The target is a DUF4097 family beta strand repeat-containing protein from Staphylococcus saprophyticus.

Target sequence: MDISFLDMRYNDMTIYVPQDLENLKVHSDDGSTTLNDINADKAQLNTDVMNLTINDSKFNQLVASGDTSDIKLNKMQFQHGDFKTDTGDILMKDTPADKPMQIKTDTGNVELIYGKDKPKNSQIEYSSDTGNLNIEHKQFENKKVGNGHHVIMIKTDTVMR

Starting minibinder sequence: MSKPEKIYEKEDEDGNKLEVFKQRPSDDTIEFTVNYIKDGKKFSYIFSLPASLDGFELKIELN

Predicted structure:
Amino acid sequence: MDISFLDMRYNDMTIYVPQDLENLKVHSDDGSTTLNDINADKAQLNTDVMNLTINDSKFNQLVASGDTSDIKLNKMQFQHGDFKTDTGDILMKDTPADKPMQIKTDTGNVELIYGKDKPKNSQIEYSSDTGNLNIEHKQFENKKVGNGHHVIMIKTDTVMR
Amino acid sequence: MSKPEKIYEKEDEDGNKLEVFKQRPSDDTIEFTVNYIKDGKKFSYIFSLPASLDGFELKIELN
């Protein structure tokens, strides 16, 4: 069997894992966690303080959370995503088109940047506990593309732009 | 369901610690747990593989 090793990094530690995992759980109290080229069926990633970065990775179900953490996601493939932080920004670049997501930050910004594959049938459902918010997402005219079948749910306590 | 077996442990003079556990939660699955403590801060990776990959050798580098 040919097993390719891809990496997971935490500060000065690198773990080399097989290309295809079933389940992955990562917990970090403090420090930067980076996942590169990881494939897993399910992943649950928690960082309390500092940044979580995921690059070039594929999941069926991805859950990532932090307390005081920025969450950065680049070139992702997933079927469903759930991304939360209490204080920090959630930035996704080369966002997978037409996939359902839940995104929540209490204090911080949410930005979704699509790549070559643009969404064709998605909608943004935005809510805030801080009252009347007026946010236009750059990728969606009137927060909807096509019939809006795939829902991107975003909850913030601050205005997202 | 098997109990986790510690397959690696190293602690340095500063109290930093790396532990690795292996278990077989089902006939079809093996699971590794990597626990790392540095400067009093904890980090863990837990990941599972198909049991057909039981010969996999986990590689960890500390820089």

All structures and binding effects described here are computed, not measured in a laboratory.

## Round 1: I60->T

Binder I60, on strand 5, rests against target M13 and I15. Changing it to threonine is predicted to destabilize the complex, so the starting design remains the current lead. T60 still reaches target I15 but loses M13, which suggests that a smaller, more polar side chain covers this hydrophobic patch less well.

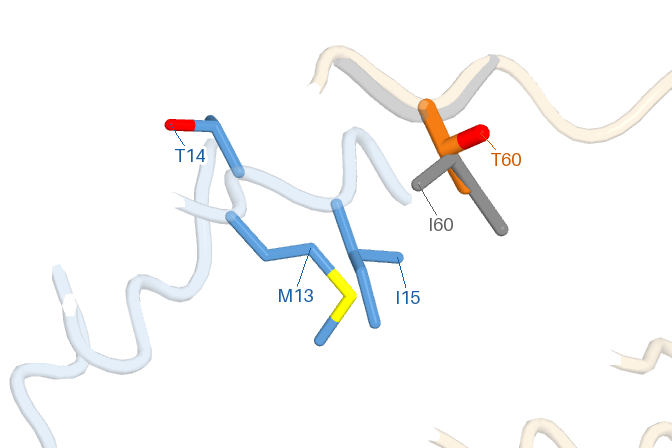
Binder I60->T, with the old side chain in gray, the new one in orange, and target M13, T14 and I15 in blue. The close-ups each come from a single predicted structure, whose polar contacts are dashed; the description keeps to bonds found in a majority of the models.

## Round 2: E57->Q

Binder E57 lies in a loop and has no lasting contact with the target. Glutamine leaves predicted affinity about the same and is not kept. Q57 does not engage the target either, so the charge here probably matters little.

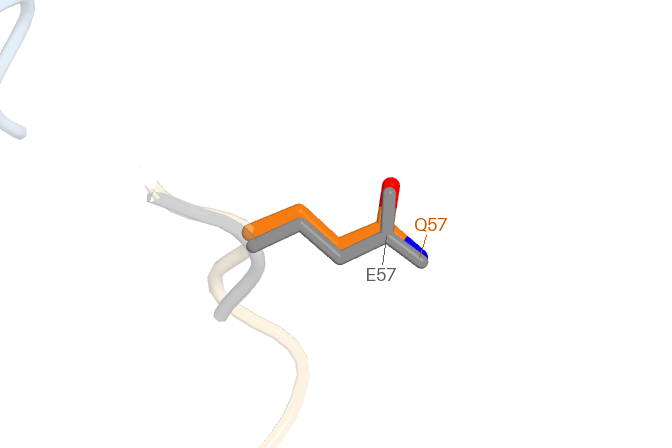
Binder E57->Q, with no target residue near enough to draw.

## Round 3: F43->M

On binder strand 4, F43 touches target Y10, M13, V26 and S28. The predicted effect of methionine is neutral, and the current lead stands. M43 retains only target Y10 and S28, yet a long, flexible hydrophobic chain appears to be an adequate substitute for the ring.

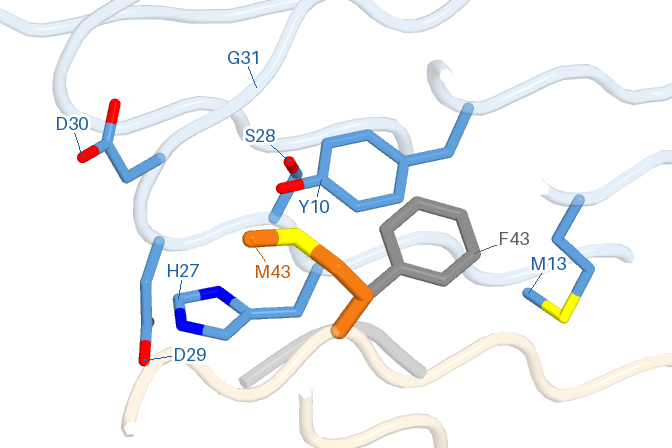
Binder F43->M near target Y10, M13 and S28.

## Round 4: I46->L and F47->Y

Both changes fall on binder strand 4, where I46 pairs its backbone with target K25 and F47 nestles among target M8, V17, L21 and L24. The variant underperforms in silico and is dropped. Its modelled placement is too uncertain to supply contacts that explain the result.

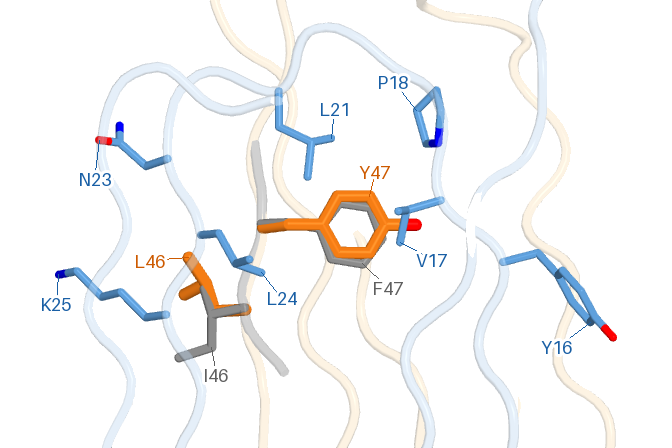
Binder I46->L and F47->Y near target V17, L21, L24 and K25.

## Round 5: T29->R

Binder T29, on strand 3, hydrogen bonds to target E22. With arginine, predicted affinity is lower, so threonine stays. R29 lies against target E22 and forms a salt bridge with it, so the contacts do not explain the loss. Immobilizing and desolvating a long, charged side chain may cost more than the bridge returns.

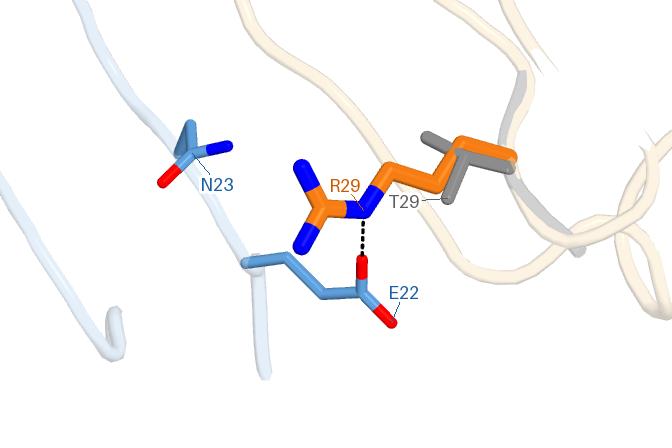
Binder T29->R beside target E22 and N23.

## Round 6: K10->E and L49->F

Binder K10, on strand 1, makes no persistent target contact, while L49, on strand 4, leans on target P18 and L21. Together the changes are predicted to stabilize the complex, and both enter the current lead.

F49 meets the same target residues, and E10 stays out of the interface. Target D12 gains packing with binder N63 but loses its polar links to binder Y36 and K38. A ring may cover the target proline better, or the charge reversal may act at a distance, but neither change is tested alone.

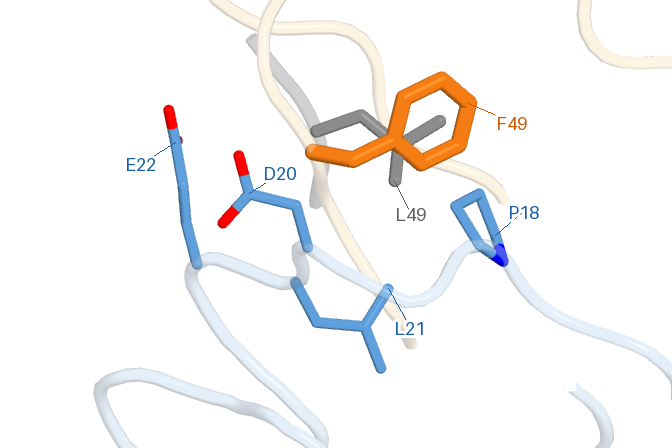
Binder L49->F beside target P18 and L21.

## Round 7: Y45->K

In the current lead, Y45 on strand 4 sits among target F5, M13, I15 and V26. Lysine has a strongly negative predicted effect and is rejected. The binder shifts, with K45 hydrogen bonding to target S28 and the D30 backbone, and binder I46 now pairing with target H27. The likely cause is that a charge fits poorly in the hydrophobic site, so the strand slips toward polar partners.

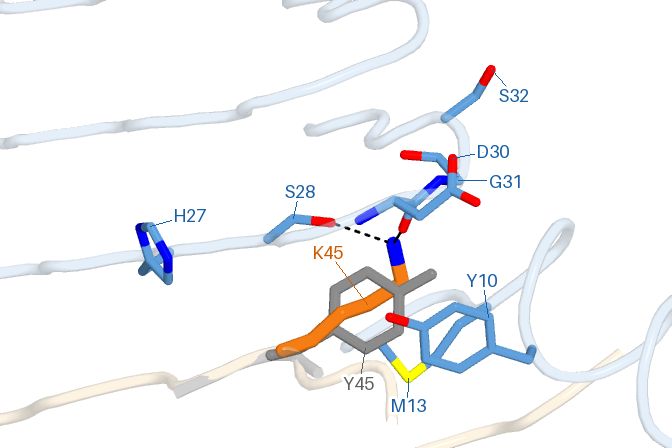
Binder Y45->K near target Y10, M13, S28 and D30, with the old binder laid onto the new pose.

## Round 8: F49->R and F56->Y

Binder F49 covers target P18 and L21, and the binder's loop residue F56 covers target V17 and P18. Predicted affinity falls, and neither change is kept. R49 loses target L21, while Y56 keeps its neighbors and adds packing and a backbone hydrogen bond at target Y16. Lost hydrophobic cover may outweigh that bond, though either change could be responsible.

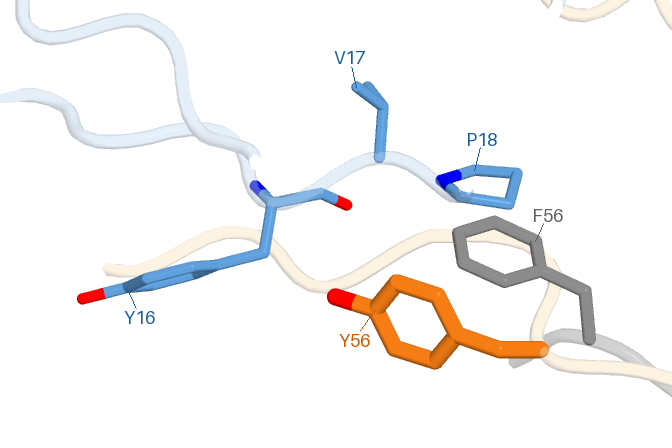
Binder F56->Y beside target Y16, V17 and P18.

## Round 9: F43->L and F47->M

In the current lead, F43 contacts target D7, Y10, S28 and D30, and F47 contacts target I15, V17, P18, L21 and L24. Replacing both rings is predicted to destabilize the complex, so they stay. L43 reaches only target S28, and M47 only target I15 and L21. Thinner packing along strand 4 probably costs more than is gained elsewhere, including a restored salt bridge between binder K38 and target D12.

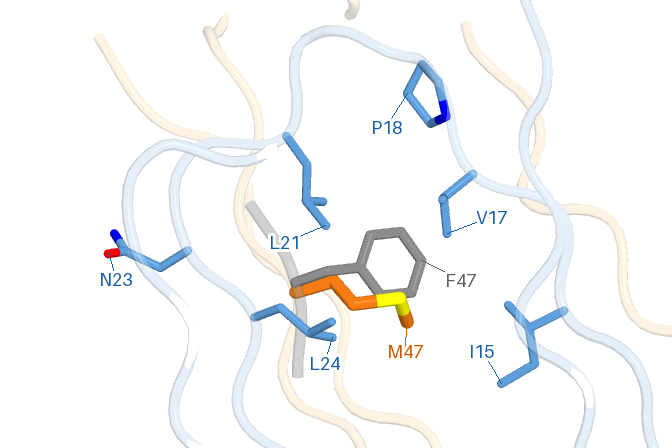
Binder F47->M among target I15, V17, P18, L21 and L24.

## Round 10: Y45->F

This change removes the hydroxyl from binder Y45, whose target neighbors are F5, M13, I15 and V26. Predicted affinity is higher, and the variant becomes the current lead.

F45 keeps target I15 and V26 and trades F5 and M13 for M8, V17 and L24. A buried hydroxyl needs a hydrogen bond partner, so the plain ring probably settles more easily among these nonpolar side chains. The same reading fits the result with lysine.

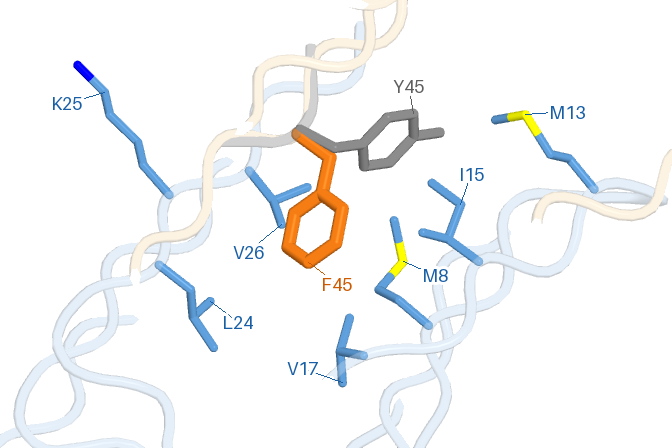
Binder Y45->F among target M8, I15, V17, L24 and V26.

## Round 11: G40->R and S48->Y

Binder G40, in a loop, grazes target D29. Binder S48, on strand 4, pairs with the backbone of target E22 and N23, and its side chain also bonds to the N23 backbone. The variant underperforms in silico by a wide margin and is discarded.

Y48 preserves the pairing and lies against target N23 and K25, but the side-chain bond is gone, as is the bond from binder T29 to target E22. R40 finds no stable partner. Losing the serine's bond, the glycine's backbone freedom or both could account for the drop.

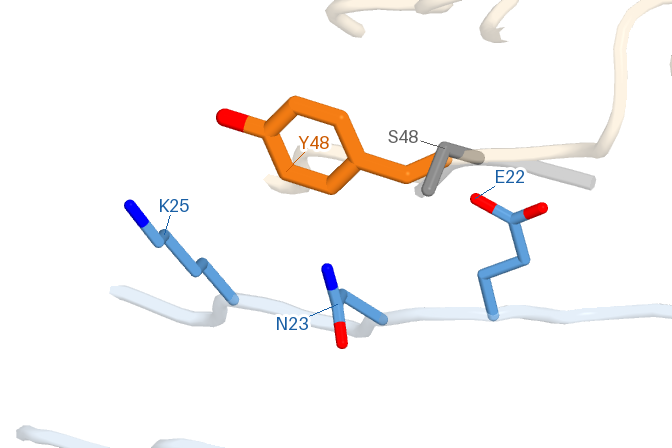
Binder S48->Y beside target E22, N23 and K25.

## Round 12: T29->S and F56->I

Binder T29 hydrogen bonds to target E22, and binder F56 lies over target V17 and P18. The predicted effect is negative, leaving the current lead in place. S29 maintains its bond, whereas I56 only brushes target P18. Weaker loop packing is a plausible cause, although the serine's share is unknown.

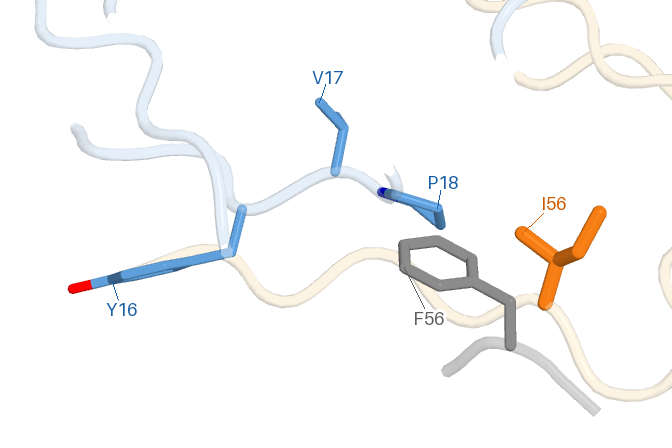
Binder F56->I near target Y16, V17 and P18.

## Round 13: F47->Y and E61->Y

Binder F47 sits against target V17, P18, L21 and L24. On strand 5, binder E61 pairs with the backbone of target T14, and it both touches and hydrogen bonds to target Y16. Predicted affinity is much lower with the two tyrosines, and both are set aside.

Y47 keeps the same neighbors, while Y61 loses the hydrogen bond to target Y16. That loss may add to the cost of placing a hydroxyl in nonpolar surroundings at position 47. Round 4 is consistent with such a cost, but neither round isolates it.

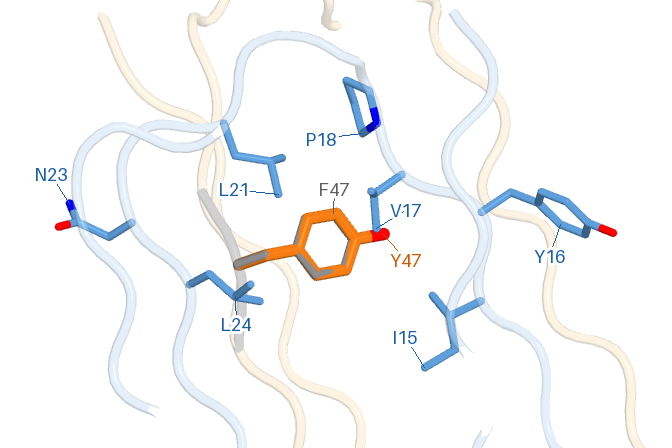
Binder F47->Y among target V17, P18, L21 and L24.

## Round 14: F56->H and I60->K

Binder F56 contacts target V17 and P18, and binder I60 contacts target M13 and I15. The pair of changes is predicted to destabilize the complex severely and is not carried forward. H56 meets target I3 and F5 instead, and K60 merely skims target M13 and T14. Both hydrophobic patches appear to lose cover, echoing the result with threonine at position 60.

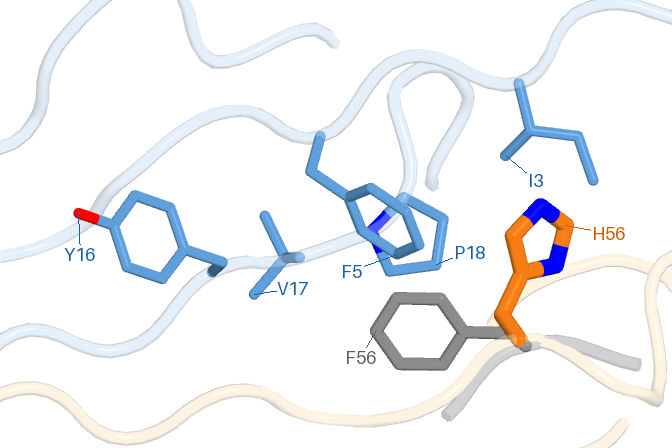
Binder F56->H with target I3, F5, V17 and P18.

## Round 15: K42->R and F49->L

On binder strand 4, K42 bonds through its backbone to target D29, and F49 touches target P18 and L21. The variant performs about as well in silico as the current lead, which is retained. R42 and L49 reproduce those contacts. Backbone bonds probably tolerate the conservative swap, and leucine's return cautions against crediting round 6 to phenylalanine alone.

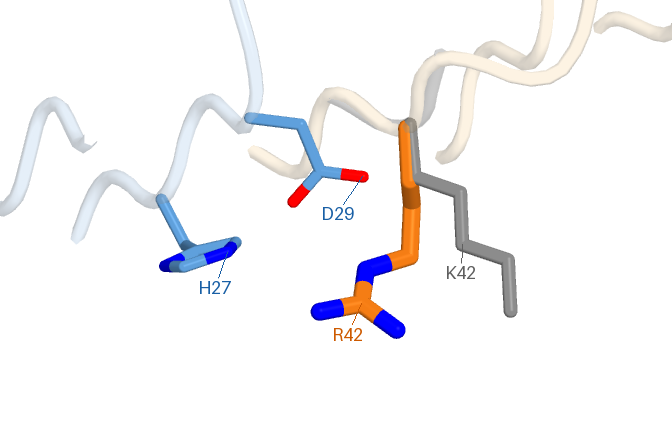
Binder K42->R beside target H27 and D29.

## Round 16: F43->L and F56->L

Binder F43 now spans target M8, Y10, M13, V26 and S28, while binder F56 rests on target V17 and P18. The two leucines have a large negative predicted effect and are rejected. L43 again holds only target S28, and L56 only target P18. Leucine may lack the reach of a ring, or of the methionine tolerated at position 43, though the loss cannot be divided between the sites.

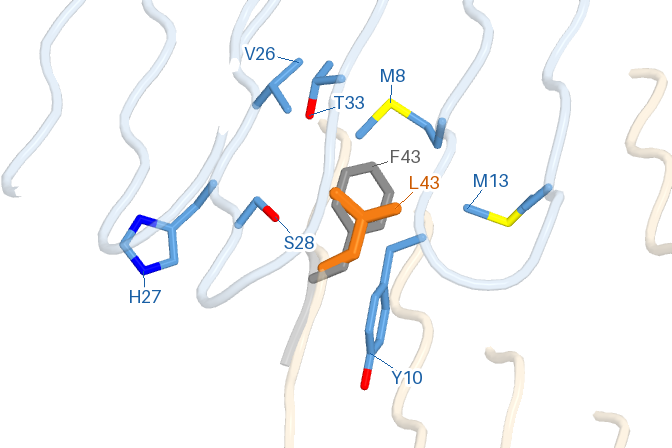
Binder F43->L near target M8, Y10, M13, V26 and S28.

## Round 17: V34->I and Y36->R

On binder strand 3, V34 touches target I15, and Y36 touches target Y10 and M13. This variant outperforms the current lead in silico and replaces it. I34 and R36 keep the same partners, so the contacts offer no clear explanation. Isoleucine may fill the space beside target I15 better, and arginine may suit the acidic target while packing with its long stem, but their contributions are not separated.

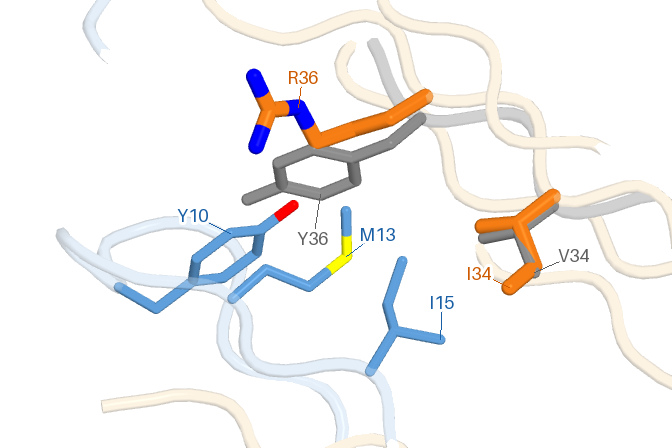
Binder V34->I and Y36->R beside target Y10, M13 and I15.

## What the predictions favor

The best design overall carries K10->E, V34->I, Y36->R, Y45->F and L49->F. Its predicted affinity is far higher than that of the starting design, and its interface is modelled with confidence.

Final sequence: MSKPEKIYEEEDEDGNKLEVFKQRPSDDTIEFTINRIKDGKKFSFIFSFPASLDGFELKIELN

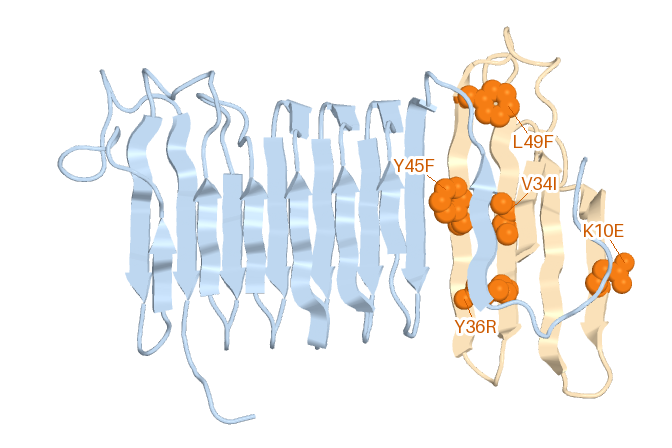
The whole final complex, with the target in pale blue, the binder in pale orange and the side chains that differ from the start as orange spheres.

The predictions favor a binder that pairs backbone to backbone with two stretches of the target: strand 4 along target E22 to D29, and strand 5 along target N11 to Y16. Hydrophobic side chains fill the space between them.

The clearest preferences, shown by single changes, are phenylalanine at binder position 45, facing target I15, V17, L24 and V26, and isoleucine over threonine at 60, facing target M13 and I15. Binder position 43 accepts phenylalanine or methionine. With less certainty, paired changes support phenylalanine at 47 and 56, phenylalanine or leucine at 49, and I34 together with R36. Around this core, the favored design keeps hydrogen bonds from binder T29, S48 and E61 to target E22, N23 and Y16, respectively.

The predictions argue against putting charges or hydroxyls into the hydrophobic core, trading its rings for shorter branched side chains, and replacing the surrounding polar residues with bulky ones. A new salt bridge or hydrogen bond is not enough to raise predicted affinity, and the favored designs keep the strands in register and the target's nonpolar surface covered.